The surface this binder covers is a patch of strands and neighbouring loops on a DUF3060 domain-containing protein from Pseudorhodoplanes sp. The binder is a nanobody, numbered sequentially along its chain rather than by an antibody scheme. Every structure and binding outcome here is computed, not measured.

The target: MARSASLLLAALALAACGDNPDRTYSGVPGATHDCDQERKVAINGSGGTFTFSGTCERVSLNGASNTLTIEATKALDVKGDVNTVRIGAVDAISVSGSQNNVTYRTGLPGEQPKSASARGDRNGILQAK

The starting nanobody: QVQLQESGGGLVQAGGSLRLSCAASGTTSNIHLMGWYRQAPGKERELVAGIIKGGYTNYADSVKGRFTISRDNAKNTVYLQMNSLKPEDTAVYYCAVLRLYLDLDIPPTQYWGQGTQVTVSS

This is the structural model for those sequences.
């Protein structure tokens, strides 16, 4: 029946929309990134150290053992293991995987993010004072 | 140090409009969040609207659809356009600026304006 094929195509299209990064870092040890220039950033790799200045729209981290310092981002997505992320201001946090640690100081623009969720094992999302 | 200069308050009839302005000067390169709070007599100060450098905004539910926040990053100035004003909007309105540091061991610093009175008569 044609309905099943149409639903699959619509689902794939929705999954692709809105996720195209302005910059992708793959297999690199680190960088200092200016989010005021490139606001949607993906990191696909492991063992990196990244510093993000300005205000990002989205930082997507896919990998292991990365260390991120982010001045501000609307959204943070972490998929992987043993990542450490420190954020000044953030509105949405999504973590999946194991032993990821995310700390933030304040929400964006409120005092708390609108959402913060973690799935998997031994992940932490904490507000630093 | 950040210095804030507010303008635009006053007395207006219900249904009217006002536009608040707040210019930030001094060390402005790290100003991340600019916004407006208000405090009515006998009530706690509340966030009215906030805007970040990238243009993302947040509004109190009570003002959505009536108030619009905007910012001129070149001038480090935030505006609050207040339309369809109601007597319950009467309050002292405070400009606020949050300064973030890339060194996250340094706590964020919030700066406040002196406040401007908005009075909406019925």
């Amino acid at each position: 029946m044609a309905r099943s094929a149409s639903l699959l195509l619509a689902a794939l299209a929705l999954a692709a929309c809105g996720d195209n990064p302005d910059r992708t870092y793959s297999g690199v040890p680190g960088a200092t990134h200016d989010c005021d220039q490139e606001r949607k950033v993906a990191i696909n790799g492991s063992g990196g150290t990244f510093t993000f200045s300005g205000t990002c729209e989205r930082v997507s981290l896919n990998g292991a053992s990365n260390t991120l310092t982010i001045e501000a981002t609307k959204a943070l997505d972490v998929k992987g293991d043993v990542n450490t992320v420190r954020i000044g201001a953030v509105d949405a946090i999504s973590v999946s995987g194991s032993q990821n640690n995310v700390t933030y100081r304040t929400g964006l623009p409120g005092e708390q993010p609108k959402s913060a969720s973690a799935r998997g094992d031994r992940n932490g999302i904490l507000q630093a004072k | 140090q950040v210095q804030l200069q507010e303008s635009g308050g006053g007395l207006v009839q219900a249904g009217g409009s006002l536009r608040l302005s707040c210019a930030a000067s001094g060390t402005t390169s790290n100003i991340h969040l600019m916004g407006w709070y208000r405090q009515a007599p006998g009530k706690e100060r509340e966030l009215v609207a906030g805007i970040i450098k990238g243009g993302y905004t947040n509004y109190a539910d009570s003002v959505k659809g009536r108030f619009t926040i905007s910012r001129d990053n070149a001038k480090n100035t935030v505006y609050l356009q207040m339309n369809s004003l109601k007597p319950e909007d009467t309050a002292v309105y405070y400009c606020a600026v949050l300064r973030l540091y890339l060194d996250l061991d340094i706590p964020p610093t919030q700066y406040w304006g002196q406040g401007t009175q908005v009075t909406v008569s019925s």

Each round makes one edit to the running best, which begins as this starting design.

In which direction does changing the binder's isoleucine 106 to arginine push binding? Nowhere much, the prediction says. Both side chains only graze the target's Arg105, so the new charge appears to have little to work with. Ile106 stays.

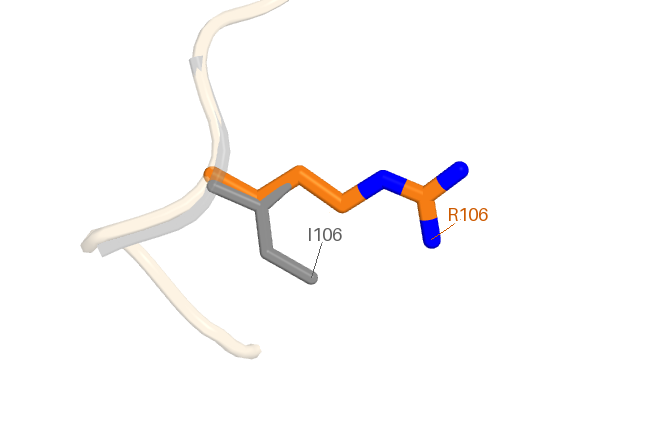
Isoleucine 106 to arginine, with the old side chain gray and the new one orange; target residues, blue in these close-ups, are too distant to be drawn here. Each close-up shows one of several predicted models, with close polar atoms joined by dashes; a bond that most other predictions lack is treated as absent in the text.

Would proline 107 to threonine hurt the binder's grip? Yes, it is predicted to weaken. This CDR3 proline hardly touches the target's Arg105, and the threonine variant cannot be placed with confidence, so contacts offer no explanation. Pro107 stays.

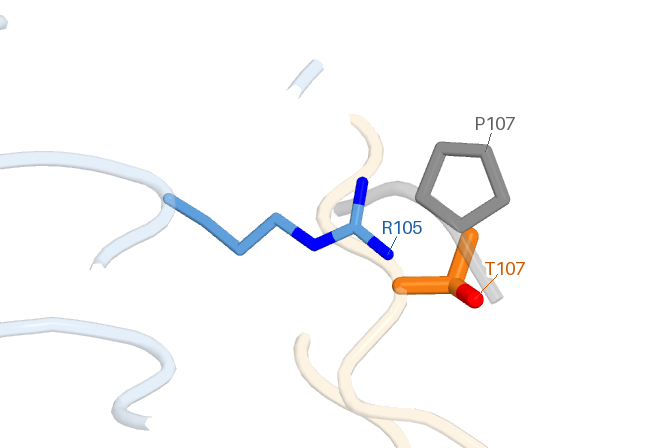
Proline 107 to threonine, beside the target's Arg105.

Does the binder do better with leucine 104 to phenylalanine? Yes, predicted binding improves. The CDR3 leucine rests on the target's Thr69, Arg86 and Ile87. Phenylalanine gives up Thr69, keeps the other two and adds Thr103, Tyr104, Arg105 and Ala128, while the backbone hydrogen bond to Arg105 survives. A broad ring seems to cover this patch more fully, and Phe104 joins the running best.

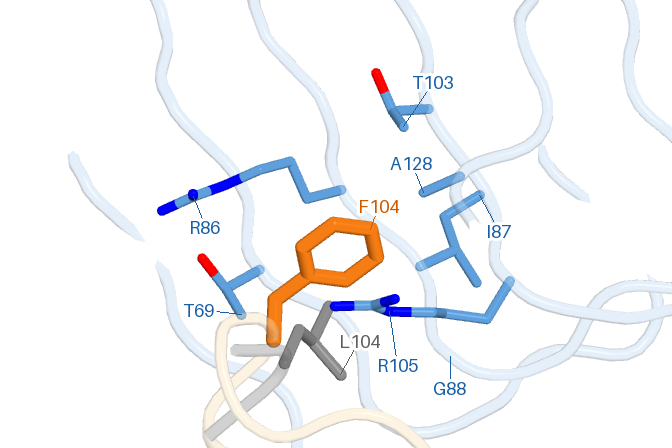
Leucine 104 to phenylalanine, with target residues including Arg86, Ile87, Thr103, Arg105 and Ala128.

If you tried leucine 33 to asparagine, what would you anticipate? The prediction is a decline. In CDR1, leucine lies against the target's Leu108 and Pro109. Asparagine keeps Pro109 and hydrogen-bonds to the Gly107 backbone, but loses Leu108, and the binder's Phe104 slips off Thr103 and Ala128 toward Thr69. The new bond apparently cannot repay the lost packing, so the edit is dropped.

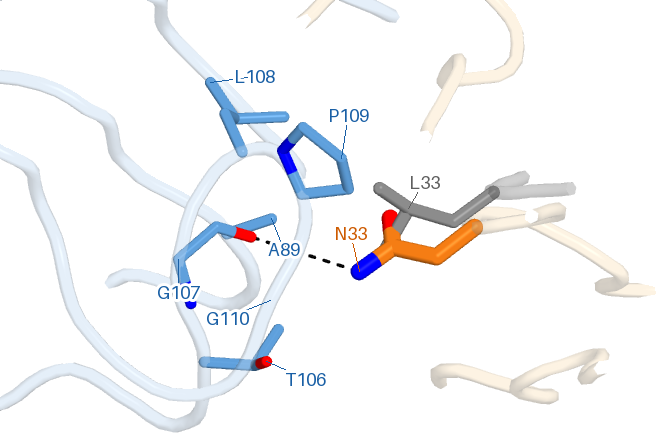
Leucine 33 to asparagine, beside the target's loop from Thr106 to Gly110.

What is the consequence of leucine 100 to histidine? Reduced predicted binding. This CDR3 leucine sits on the target's Ala72 and Ala89. Histidine leaves Ala72, contacts Gly88, Ala89 and Thr106, and hydrogen-bonds to that threonine. Even so, a polar ring may suit these small nonpolar neighbours less well. Leu100 stays.

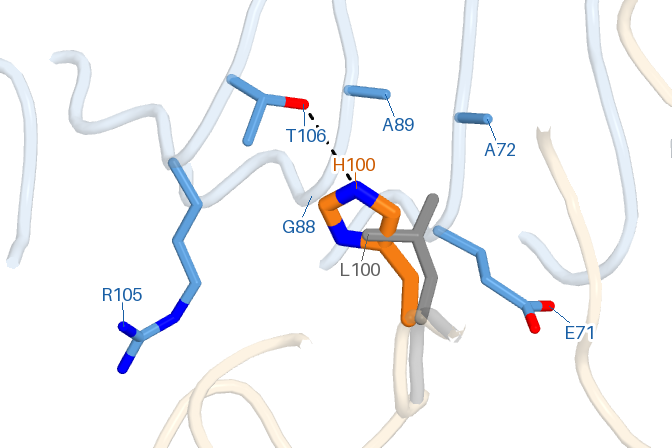
Leucine 100 to histidine, with target residues including Ala72, Gly88, Ala89 and Thr106.

Is proline 107 to leucine a gain, a loss or neutral? A large predicted loss. In the running best, proline lies against the target's Arg105, while the leucine variant has no reliable modelled position. Proline's ring restricts the backbone, so it may be holding CDR3 in shape. It stays.

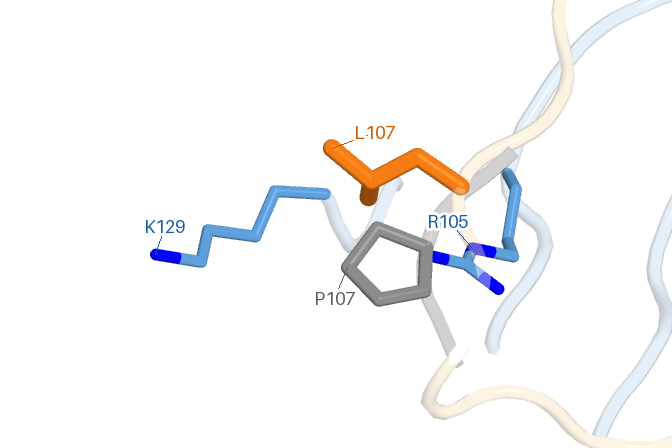
Proline 107 to leucine, near the target's Arg105 and Lys129.

Which way does asparagine 58 to threonine move binding? It stays about level in the prediction. Both CDR2 side chains contact the target's Pro109. Threonine loses a hydrogen bond to Lys114, and the binder's Leu33 lets go of the target's Leu108, at little apparent cost. Asn58 is kept.

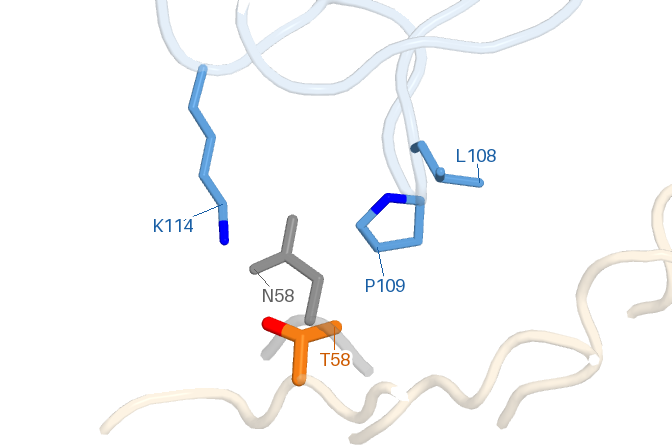
Asparagine 58 to threonine, with the target's Leu108, Pro109 and Lys114.

Would tyrosine 56 to glutamine loosen the binder's hold? Yes, modelled binding weakens. The CDR2 tyrosine leans on the target's Glu57 and Lys74, whereas glutamine only brushes Lys74. A flat ring probably gives those long side chains a better surface to rest on. Tyr56 stays.

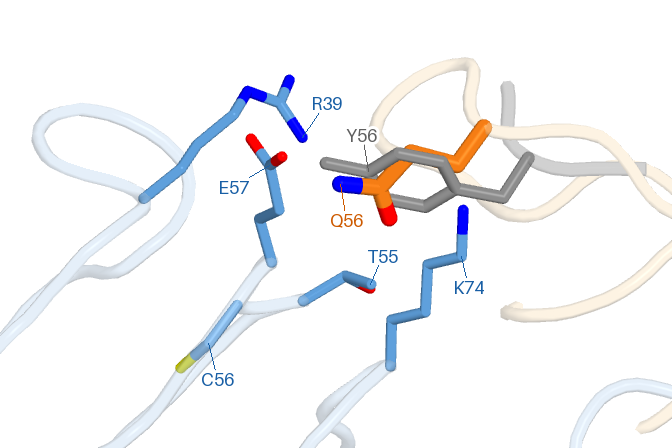
Tyrosine 56 to glutamine, with target residues including Glu57 and Lys74.

Does the nanobody bind better with leucine 33 to arginine? Yes, according to the prediction. Arginine gives up leucine's contact with the target's Leu108 but keeps Pro109, and it hydrogen-bonds to Thr106 and the backbone of Pro109 and Gly110. The binder's framework Tyr37 also gains a hydrogen bond to Glu111, though those from its His32 and Asn58 disappear. Arginine's length and multiple donors seem to let it tie down the loop where asparagine made a lone bond. Arg33 is carried forward.

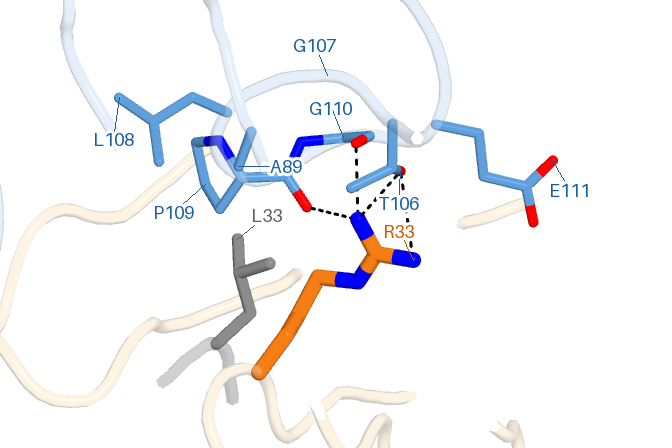
Leucine 33 to arginine, along the target's loop from Thr106 to Glu111.

What would you expect from proline 108 to tryptophan? A steep predicted decline. Both CDR3 residues contact the target's Arg105, but the binder's Phe104 shifts toward Thr69 and loses Thr103, Tyr104 and Ala128. Extra bulk, or the missing proline constraint, may be displacing the loop. Pro108 stays.

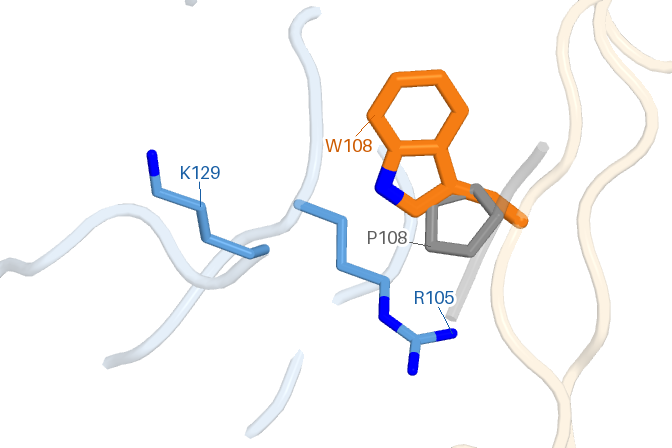
Proline 108 to tryptophan, near the target's Arg105 and Lys129.

How would you sum up glycine 50 to proline? Greatly enhanced binding, as modelled. This CDR2 glycine scarcely reaches the target's Pro109. Proline nestles against both Pro109 and Gly110, while the binder's Arg33 gives up its packing on Pro109. The ring plausibly fills a gap and may also stiffen the backbone. Pro50 enters the running best.

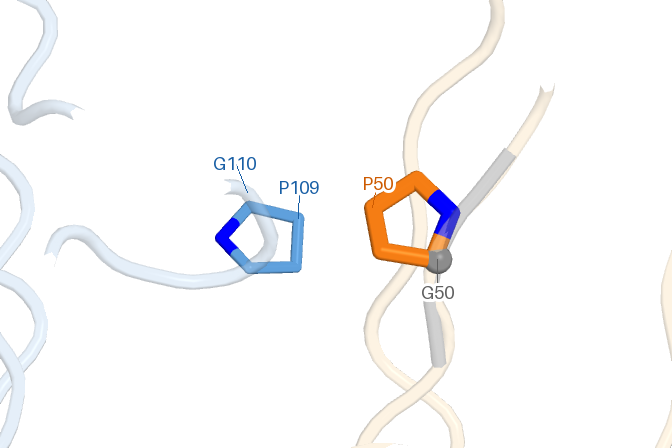
Glycine 50 to proline, beside the target's Pro109 and Gly110.

Gain, loss or neutral for arginine 33 to asparagine? A heavy predicted loss. Arginine now hydrogen-bonds to the target's Thr106 and the backbone of Gly107, Pro109 and Gly110. Asparagine contacts just Pro109, bonding to its backbone. The binder's Tyr37 also loses Glu111, and its Pro50 loses Gly110. The shorter side chain seems unable to span the loop, so Arg33 stays.

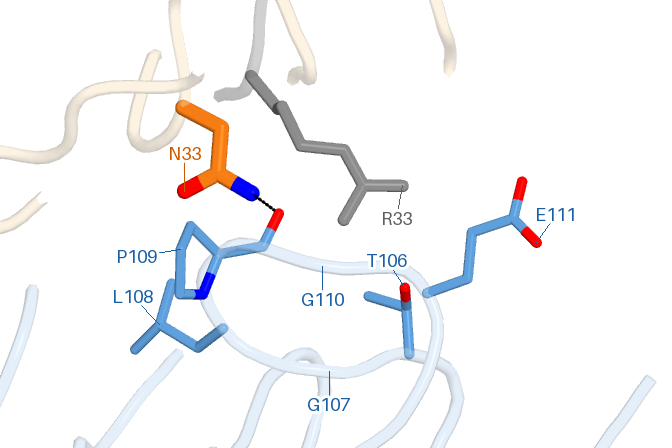
Arginine 33 to asparagine, along the target's loop from Thr106 to Glu111.

In which direction does proline 107 to serine push binding? Downward, in the prediction. Both residues merely skim the target's Arg105 and Lys129. Elsewhere, the binder's Leu102 and Phe104 move toward Thr69, the first leaving Ser53 and the second Thr103 and Tyr104. That fits a role for proline in positioning its neighbours, and it is retained.

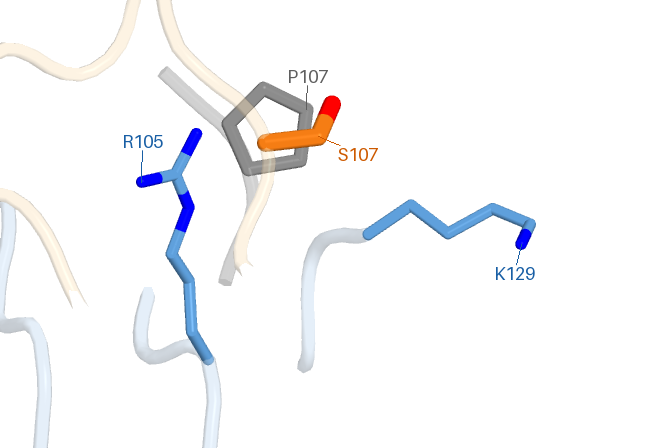
Proline 107 to serine, near the target's Arg105 and Lys129.

Would leucine 102 to methionine hurt the grip? Yes, it is expected to weaken. This CDR3 leucine bridges the target's Thr51, Ser53 and Glu71, but methionine keeps only Glu71. The binder's Phe104 again leaves Thr103 and Tyr104. A branched side chain seems to fit this surface better than a flexible, unbranched one. Leu102 stays.

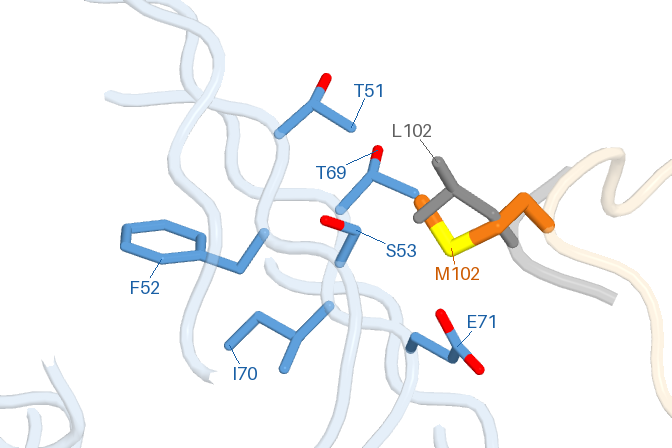
Leucine 102 to methionine, with target residues including Thr51, Ser53 and Glu71.

Is binding better with proline 107 to alanine? No, it is predicted to be worse. Proline's faint contacts with the target's Arg105 and Lys129 shrink to Arg105 alone. The binder's Leu102 loses Ser53, its Phe104 trades Thr103 for Thr69, and its Arg33 drops the bond to Gly107. Small or large, polar or nonpolar, every replacement tried here fares worse, which points to proline's backbone constraint. It stays.

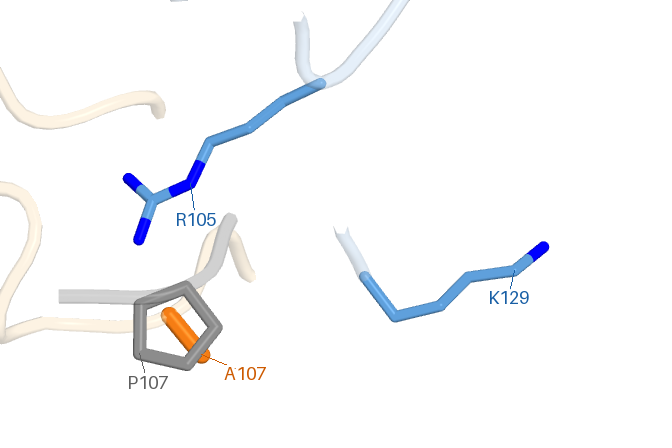
Proline 107 to alanine, near the target's Arg105 and Lys129.

The best design overall carries leucine 104 to phenylalanine, leucine 33 to arginine and glycine 50 to proline. It is predicted to bind far better than the start, with a confidently modelled interface.

Its sequence: QVQLQESGGGLVQAGGSLRLSCAASGTTSNIHRMGWYRQAPGKERELVAPIIKGGYTNYADSVKGRFTISRDNAKNTVYLQMNSLKPEDTAVYYCAVLRLYLDFDIPPTQYWGQGTQVTVSS

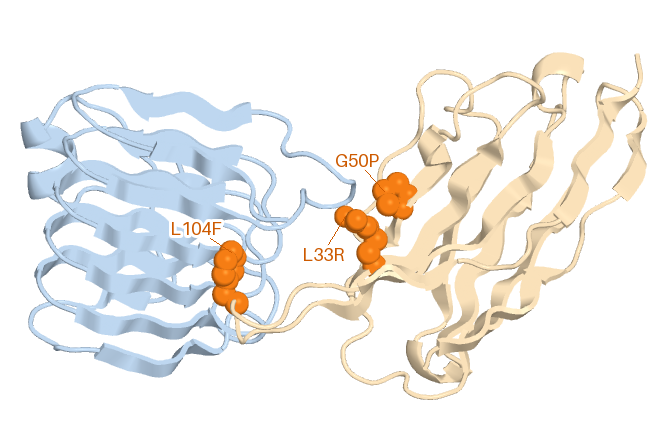
The whole final complex, with the target pale blue, the binder pale orange and the side chains that differ from the start as orange spheres.

So what does this target want? Along its loop from Thr106 to Glu111, the predictions favor a long hydrogen-bond donor, arginine, at binder position 33 and a compact proline at 50, supported by the binder's Tyr37 and Ile52. They favor an aromatic ring at binder position 104, across the target's Arg86, Ile87, Thr103 to Arg105 and Ala128, and another at 56, against Lys74. Leucine is preferred at binder position 102, over the target's Thr51, Ser53 and Glu71, and also at 100.

Binder positions 58 and 106 tolerate the single alternatives tried. The predictions argue against replacing the binder's Pro107, putting a bulky tryptophan at 108, or trading good packing for a lone hydrogen bond. They also disfavor edits that draw the binder's Phe104 away from the target's Thr103 and toward Thr69, a shift that repeatedly accompanies weaker computed binding.